The target was an Lrp/AsnC family transcriptional regulator from Paracoccus.

Target sequence: MRPVFVQFRCTPGKTYEVADAIYDREVVSELYSTSGEYDLLAKVYVPEDQDVGHYLSERLFDIPDISRTLTTMTFRAF

Starting antibody Fv, numbered sequentially along each chain: VH: EVKLLESGPGLVQPSQTLSLTCTVSGFSLTSLGVSWVRQPPGKGLEWIAAIDFDGDKDYNSALKSRLSINRDTSKSQVFLKMNSLQTEDTAIYFCTRDDFGGSPDYWGPGTMVTVSS VL: DIQMTQSPPSLSASLGDKVTITCQASQDIDNHLAWYQQKPGKAPRQLIRYASKFRLGTPSRFSGSGSGRDFSFSISNVASEDIASYYCLQSYSGRTFGAGTKLEIK

This is the structural model for those sequences.
């Protein structure tokens, strides 16, 4: 499995509800609150035999009060 | 998989100090807090204490003078102490993971504590 | 301290009924209310949080509504597996459980 990082921008005042919904899906290994354009950063291990976009959309992106996402693929750890 | 498991003495005498340990796995104590909730036999649920992700502590005001909650984040353990036990402290004691809103979302199986001479 | 007044203390329902349980907070708690089901001899299970948001796996016949001070929890099409005690919990300031509602099937 390879790590993928997902940033979430949440509806103002809804970050805790979104974070709880993300945790409830049991697909993230780490979740952080962040400053800047996004409110949350998740580390997700995606099975190598699956399309990353479909995997994330099916499990995470239907959560209410997410206004924007940014998915960052990784290639090599240093 | 999120898991919580309570451990404690089972039987204690009045006036003694109760010491309970909650061992957690599947989440970090620096991410989400833990509460203790008790239930006397045949009665409702009573929240006792919580320790938050940043180590902030909160106590049931009626019990606060007898309670101490602490944690060891490196061992994934939360500790509850209750002084001056009485028979009405007989209950099942649960530890819970608190969601970001402060509500228990995962529960341990509970441990029975009987206060009797 | 925030008090939670849960009613009724017990309910007797027939299979297929709709039942409603209420909780009233002593002050405005926004949406910081959760609902729990506890079957005999088991730990409680969170069904609903933030007044109306389902946990994953909560059957759709359950619902929650309300904000501020007045909250409702409903079970439509009551089934035998719904025999349990139900509790609300506020988490706005400290935590306070309601006294509970025991649901029985007649």
């Amino acid at each position: 499995m390879r790590p993928v990082f997902v940033q979430f921008r949440c509806t103002p005042g809804k970050t805790y509800e979104v974070a709880d919904a993300i945790y409830d899906r049991e697909v993230v290994s780490e979740l952080y609150s962040t400053s800047g354009e996004y409110d949350l950063l998740a580390k997700v291990y995606v099975p190598e035999d699956q399309d990353v976009g479909h995997y994330l959309s099916e499990r995470l992106f239907d959560i209410p009060d997410i206004s924007r996402t940014l998915t960052t693929m990784t290639f090599r750890a240093f | 998989e999120v898991k919580l498991l309570e451990s404690g003495p089972g039987l204690v005498q009045p006036s003694q100090t109760l010491s309970l340990t909650c061992t957690v796995s599947g989440f970090s104590l620096t991410s989400l807090g833990v509460s203790w909730v008790r239930q006397p036999p045949g009665k409702g649920l009573e929240w006792i204490a919580a320790i938050d992700f940043d180590g902030d502590k909160d106590y049931n005001s009626a019990l606060k003078s007898r309670l101490s909650i602490n944690r060891d984040t490196s061992k994934s353990q939360v500790f509850l102490k209750m002084n001056s036990l009485q028979t009405e402290d007989t209950a099942i004691y649960f530890c819970t993971r608190d969601d970001f809103g402060g509500s228990p979302d995962y529960w341990g199986p509970g441990t029975m504590v009987t206060v009797s001479s | 301290d925030i008090q939670m007044t849960q009613s009724p203390p017990s309910l007797s329902a027939s299979l297929g009924d709709k039942v409603t349980i209420t909780c009233q907070a002593s002050q405005d708690i926004d949406n910081h209310l959760a609902w729990y089901q506890q079957k005999p001899g088991k730990a409680p299970r969170q069904l609903i949080r933030y007044a109306s948001k389902f946990r994953l796996g909560t059957p759709s016949r359950f619902s929650g509504s309300g904000s501020g001070r007045d909250f409702s929890f409903s079970i439509s099409n009551v089934a035998s597996e719904d025999i349990a005690s139900y509790y609300c919990l506020q988490s706005y300031s400290g935590r306070t459980f309601g006294a509970g509602t025991k649901l029985e099937i007649k």

All structures and binding effects described here were computed, and none was measured.

In the first round, as a result of VL Tyr50 to His and VL Lys53 to His, predicted affinity toward the target was reduced. In CDR-L2, Tyr50 had rested against target Glu17 and Asp20 and hydrogen-bonded to the latter, while Lys53 had only grazed Glu17. The shorter histidine may have lacked the tyrosine's reach, but the variant could not be placed reliably, and neither replacement could be blamed alone. The starting design remained the baseline.

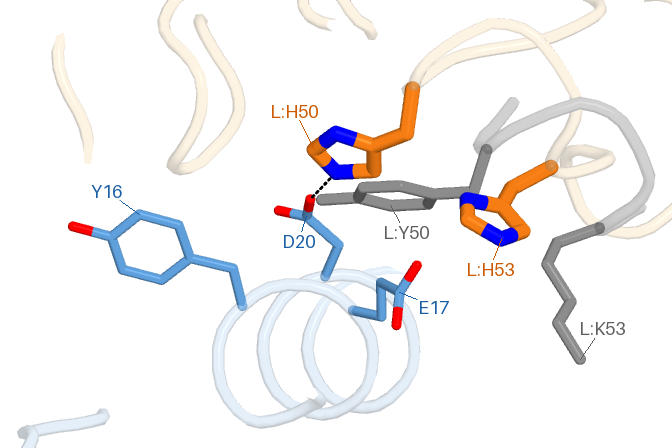
VL Tyr50 to His and Lys53 to His, with old side chains in gray, new ones in orange, and target Tyr16, Glu17 and Asp20 in blue. Throughout, dashed lines are the polar contacts of just the one model drawn; the text goes by what most predictions agree on, which may be fewer bonds.

By the model's reckoning, the VL Lys53 to Arg variant of round 2 was a stronger binder than the baseline. Arginine lay against target Glu17, formed salt bridges with Glu17 and Asp65, and hydrogen-bonded to the backbone of Pro64. Since the charge was unchanged, the gain probably came from the longer reach and multiple donors of the guanidinium group. This variant became the baseline.

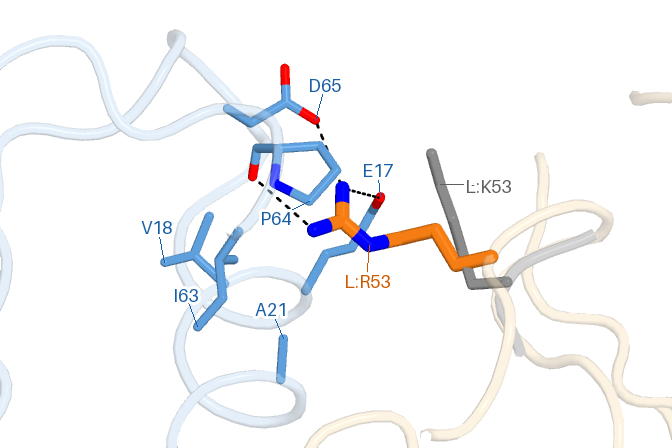
VL Lys53 to Arg, with target Glu17, Pro64 and Asp65.

In round 3, the variant with VL Arg53 to Thr and VL Arg55 to Ala behaved in the model as a severely compromised binder. Arg55, also in CDR-L2, had formed a salt bridge with target Asp24, so the replacements together removed positive partners for target Glu17, Asp24 and Asp65. No dependable binding pose emerged, and both arginines were kept.

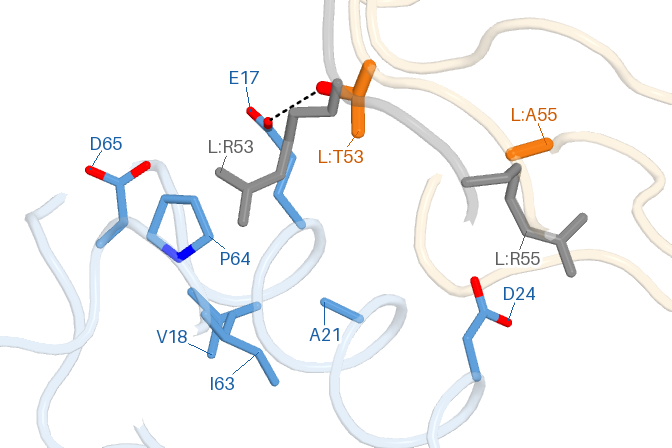
VL Arg53 to Thr and Arg55 to Ala, with target Glu17, Asp24 and Asp65.

For VL Arg49 to Asn with VL Tyr50 to Phe, in round 4, the model expected binding to fall. At framework position 49, asparagine hydrogen-bonded to target Asp20 but gave up arginine's salt bridge with target Asp24. Phenylalanine contacted target Tyr16, Glu17 and Asp20, yet lacked the hydroxyl that had bonded to Asp20. VL Arg53 also lost its salt bridge with target Glu17. New contacts, including a bridge from VL Arg55 to target Asp20, apparently did not compensate, and the pair was dropped.

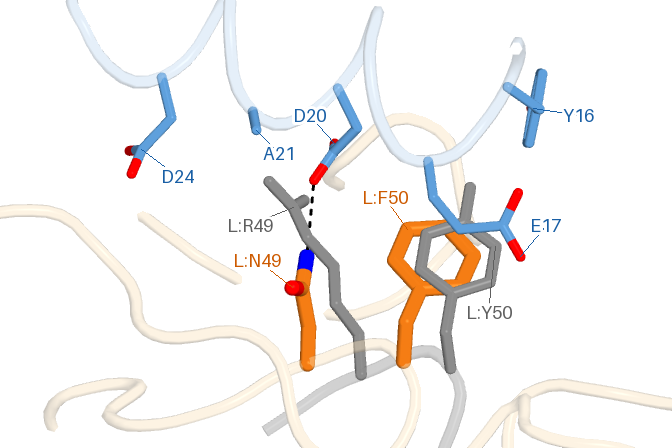
VL Arg49 to Asn and Tyr50 to Phe, with target Tyr16, Glu17, Asp20 and Asp24.

In the VL Arg53 to Thr variant of round 5, predicted recognition of the target was poorer. The short, neutral threonine only brushed target Glu17, without arginine's salt bridges or its bond to the target Pro64 backbone. This single replacement isolated the value of Arg53, which stayed.

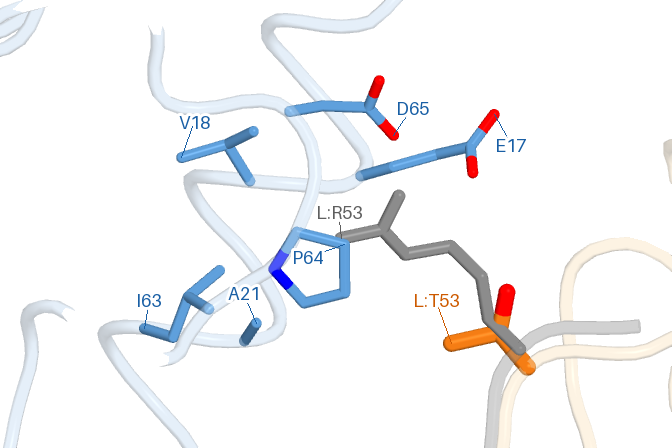
VL Arg53 to Thr, with target Glu17, Pro64 and Asp65.

As a result of VH Tyr106 to Arg and VL Arg53 to Glu in round 6, much of the predicted affinity was lost. Tyr106, in CDR-H3, had hydrogen-bonded to target Glu26. Glutamate at VL position 53 would plausibly be repelled by target Glu17 and Asp65, but the modelled complex was uncertain and the two effects could not be separated. The baseline was unchanged.

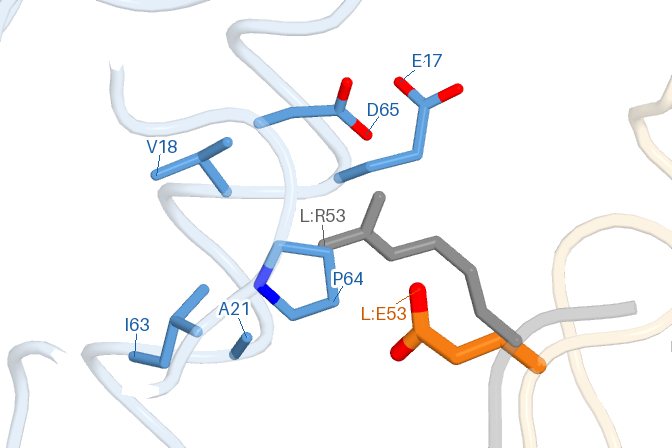
VL Arg53 to Glu, with target Glu17, Pro64 and Asp65.

By the model's reckoning, the round 7 variant, VH Asp99 to Thr with VH Phe100 to Leu, bound more strongly than the baseline. In CDR-H3, Asp99 had held a negative charge beside target Asp20, and threonine kept the contact without the charge. Leucine preserved the contacts with target Tyr16 and Asp20, including a backbone hydrogen bond to the latter, though not phenylalanine's contacts with Ala19 and Tyr23. Relief of repulsion was a likely cause, although neither replacement was tested alone. Both were carried forward.

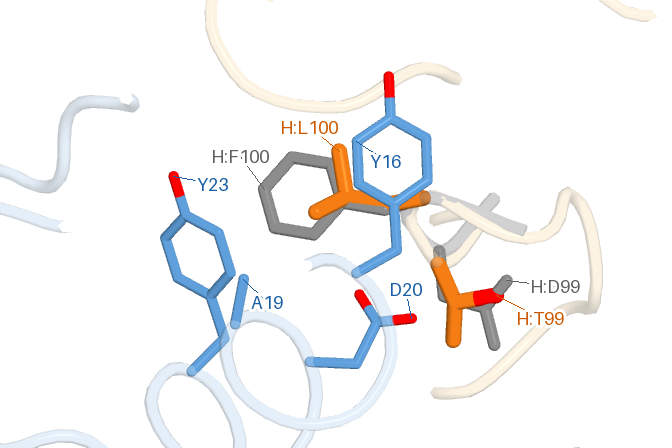
VH Asp99 to Thr and Phe100 to Leu, with target Tyr16, Ala19, Asp20 and Tyr23.

In round 8, variant VH Ser31 to Arg behaved as an improved binder in the prediction. The CDR-H1 serine had scarcely reached target Tyr23. Arginine extended to a target strand, where it hydrogen-bonded to the Leu31 backbone and to Tyr32 and lay against that tyrosine. Its length and donors seemed to provide a further anchor without any salt bridge. It joined the baseline.

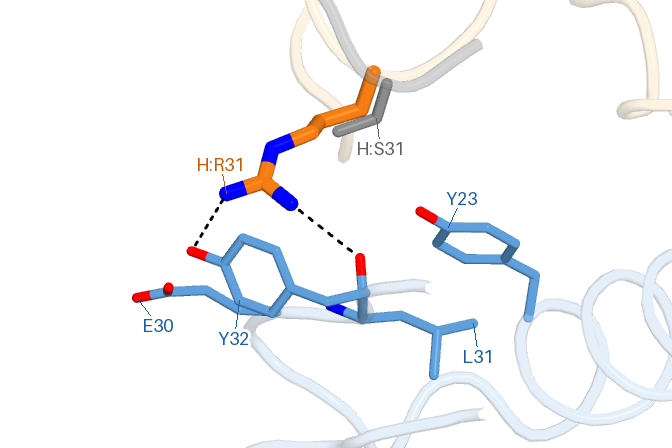
VH Ser31 to Arg, with target Tyr23, Glu30, Leu31 and Tyr32.

For VH Leu32 to Trp with VL Leu56 to Arg, in round 9, binding was expected to fall. Tryptophan in CDR-H1 contacted target Tyr23 as leucine had, finding no new partner for its bulk. Arginine in CDR-L2 gained a salt bridge with target Glu26 but lost leucine's contact with target Arg25. The contacts did not clearly explain the decline, and neither replacement was kept.

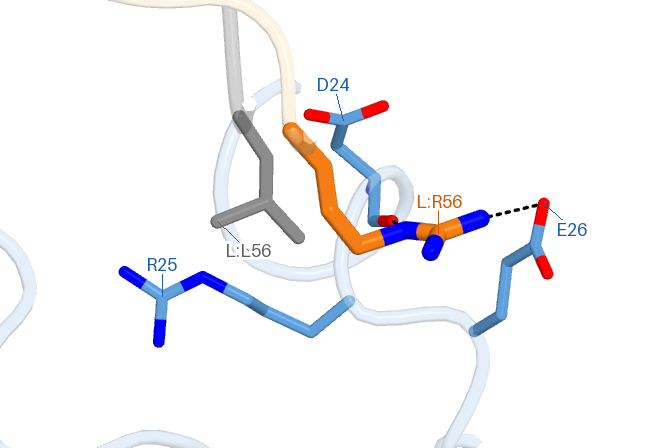
VL Leu56 to Arg, with target Asp24, Arg25 and Glu26.

In round 10, with VL Arg53 to Thr made on the current baseline, modelled recognition was again poorer. Threonine now hydrogen-bonded to target Glu17, but the salt bridges and the contacts with target Pro64 were gone. A neutral hydrogen bond appeared to be an inadequate substitute, and arginine was retained.

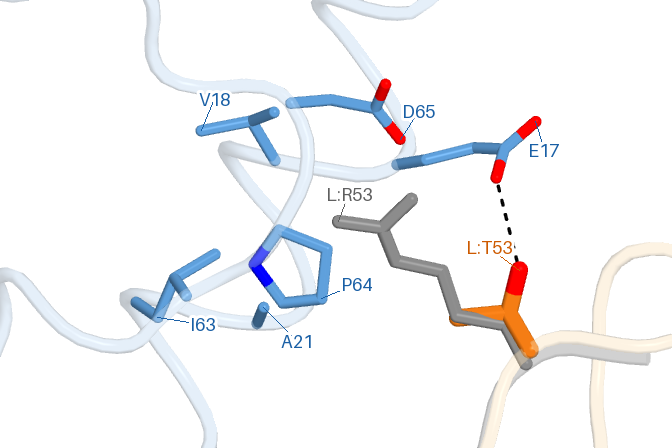
VL Arg53 to Thr, with target Glu17, Pro64 and Asp65.

As a result of VH Thr99 to Val and VL Arg53 to Ile in round 11, computed affinity dropped sharply. Both put hydrocarbon where polar groups had faced target carboxylates, Asp20 for the threonine and Glu17 and Asp65 for the arginine. That mismatch was a plausible cause, although there was no trustworthy pose to confirm it. The baseline stood.

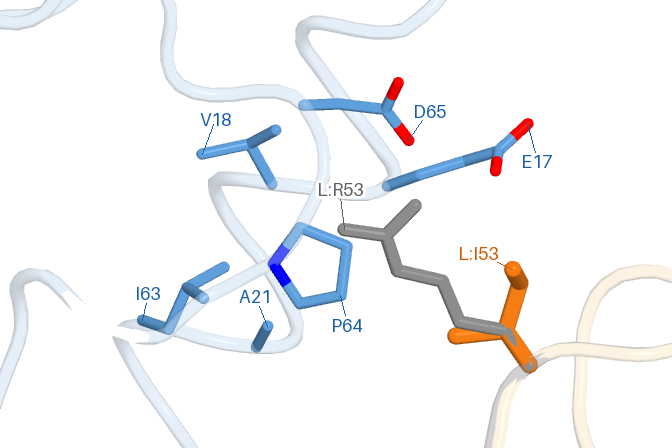
VL Arg53 to Ile, laid onto the baseline's pose, with target Glu17, Pro64 and Asp65.

By the model's reckoning, the VH Leu100 to Pro variant of round 12 was a far weaker binder than the baseline. Proline contacted target Tyr16, Ala19, Asp20 and Tyr23, but it has no amide hydrogen, and the backbone hydrogen bond to Asp20 disappeared. VH Arg31 also lost its bond to the target Leu31 backbone. Although VH Thr99, VH Gly101 and VL Arg49 made new polar contacts with target Asp20, the lost bonds or a constrained loop presumably mattered more. Leucine stayed.

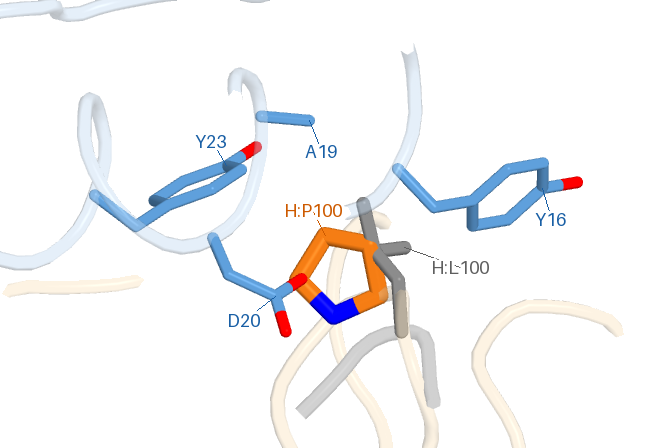
VH Leu100 to Pro, with target Tyr16, Ala19, Asp20 and Tyr23.

In round 13, the variant with VH Asp105 to Ser and VH Tyr106 to Asn behaved as an improved binder in the model. Neither new CDR-H3 residue made much contact, and tyrosine's hydrogen bond to target Glu26 was lost. However, Asp105 had sat near the like charge of target Asp24, and its removal may have freed VH Arg97 for the salt bridge that now formed with Asp24. VH Val2 also engaged target Glu26, while VL Leu56 released target Asp24. The pair entered the baseline, with their separate shares unresolved.

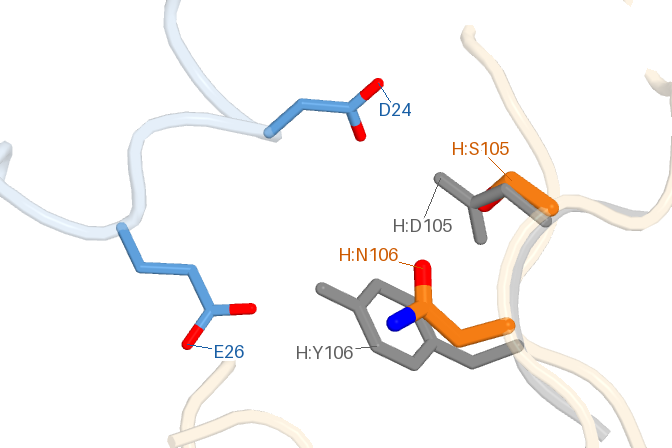
VH Asp105 to Ser and Tyr106 to Asn, with target Asp24 and Glu26.

For VL His32 to Arg, in round 14, the model expected binding to hold. Neither side chain at this CDR-L1 position made a persistent contact, suggesting that positive charge offered little without a target partner in reach. The replacement was not adopted.

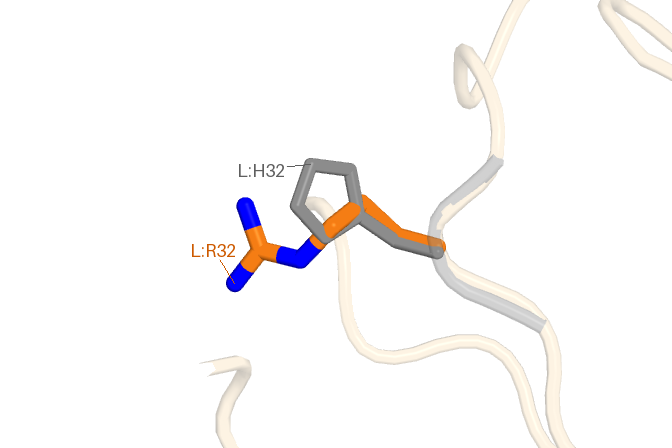
VL His32 to Arg, with no target residue near enough to be drawn.

In the VL Leu56 to Phe variant of round 15, predicted recognition was intact, at about the baseline's level. Phenylalanine rested against target Arg25 as leucine had, and the ring brought no evident advantage. Leucine was retained.

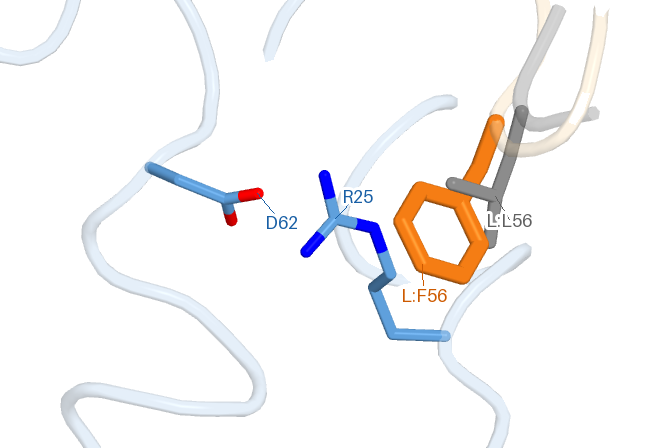
VL Leu56 to Phe, with target Arg25 and Asp62.

As a result of VH Arg31 to Gln and VH Leu32 to Ala in round 16, a large part of the modelled affinity was lost. Glutamine contacted target Tyr23 and the Ser29 backbone instead of target Leu31 and Tyr32. Alanine, probably too short, did not maintain leucine's contact with target Tyr23. Either loss could have contributed, and the variant was set aside.

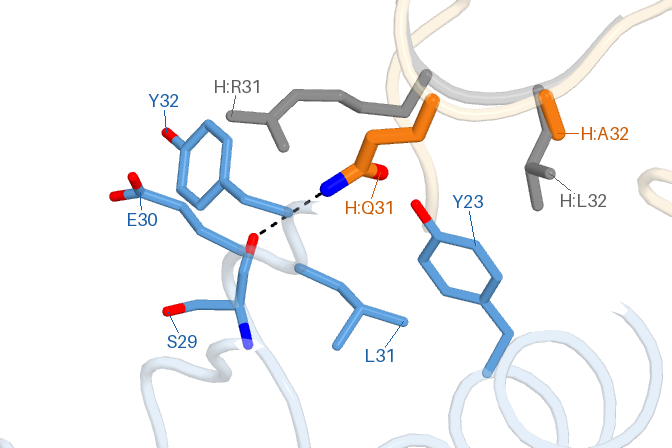
VH Arg31 to Gln and Leu32 to Ala, with target Tyr23, Ser29, Leu31 and Tyr32.

By the model's reckoning, VH Arg31 to Trp with VH Leu32 to Ile, in round 17, gave a much weaker binder than the baseline. Rigid tryptophan may have been unable to reproduce arginine's hydrogen bonds to the target strand, and beta-branched isoleucine may have fitted target Tyr23 less well. The complex was too uncertain to check either idea, and the baseline was kept.

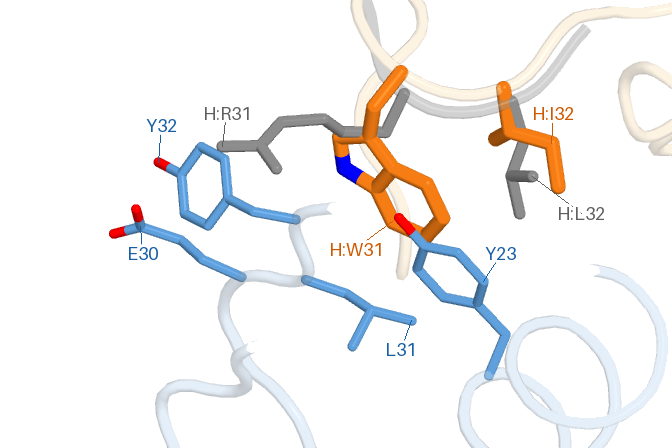
VH Arg31 to Trp and Leu32 to Ile, laid onto the baseline's pose, with target Tyr23, Leu31 and Tyr32.

In round 18, the variant with VH Arg31 to Ala and VH Thr99 to Ile behaved in the prediction as a badly compromised binder. Alanine removed the side chain that had reached target Leu31 and Tyr32, and isoleucine introduced nonpolar bulk at the position facing target Asp20. With no reliable structure, the loss could not be traced to either, and both were discarded.

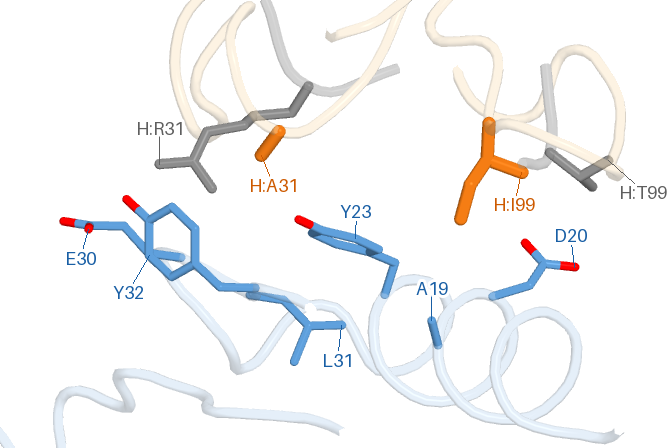
VH Arg31 to Ala and Thr99 to Ile, with target Asp20, Tyr23, Leu31 and Tyr32.

The best design overall was the baseline set in round 13, which had a confidently modelled interface and was predicted to bind far better than the start. It carried VL Lys53 to Arg together with VH Ser31 to Arg, Asp99 to Thr, Phe100 to Leu, Asp105 to Ser and Tyr106 to Asn.

Final sequence: VH: EVKLLESGPGLVQPSQTLSLTCTVSGFSLTRLGVSWVRQPPGKGLEWIAAIDFDGDKDYNSALKSRLSINRDTSKSQVFLKMNSLQTEDTAIYFCTRDTLGGSPSNWGPGTMVTVSS VL: DIQMTQSPPSLSASLGDKVTITCQASQDIDNHLAWYQQKPGKAPRQLIRYASRFRLGTPSRFSGSGSGRDFSFSISNVASEDIASYYCLQSYSGRTFGAGTKLEIK

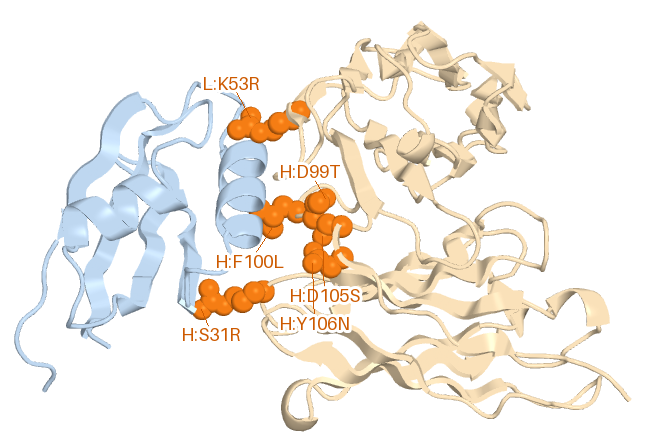
The whole final complex, with the target in pale blue, the binder in pale orange and side chains that differ from the start as orange spheres.

The predictions favored a binder that met the target's acidic helix face, Glu17, Asp20 and Asp24, with well-placed arginines and hydrogen-bond donors. The clearest case was VL Arg53, which bridged target Glu17 and the loop residue Asp65 and outperformed both lysine and threonine. VL Arg49, VL Arg55 and VH Arg97 paired with target Asp24, while VL Tyr50 and the backbone of VH Leu100 bonded to target Asp20. VH Arg31 supplied a long donor for the target strand at Leu31 and Tyr32. Medium-sized hydrophobic side chains served at VH Leu32 and Leu100, against target Tyr23 and Tyr16 respectively, and VL position 56 accepted leucine or phenylalanine.

On the evidence of paired replacements, the predictions also favored neutral polar residues over aspartate at VH positions 99 and 105, near target Asp20 and Asp24. They disfavored proline at VH position 100 and every variant that gave up VL Arg53 or VH Arg31. Positive charge alone was not enough: the arginines that improved predicted binding both reached the target and made new hydrogen bonds there.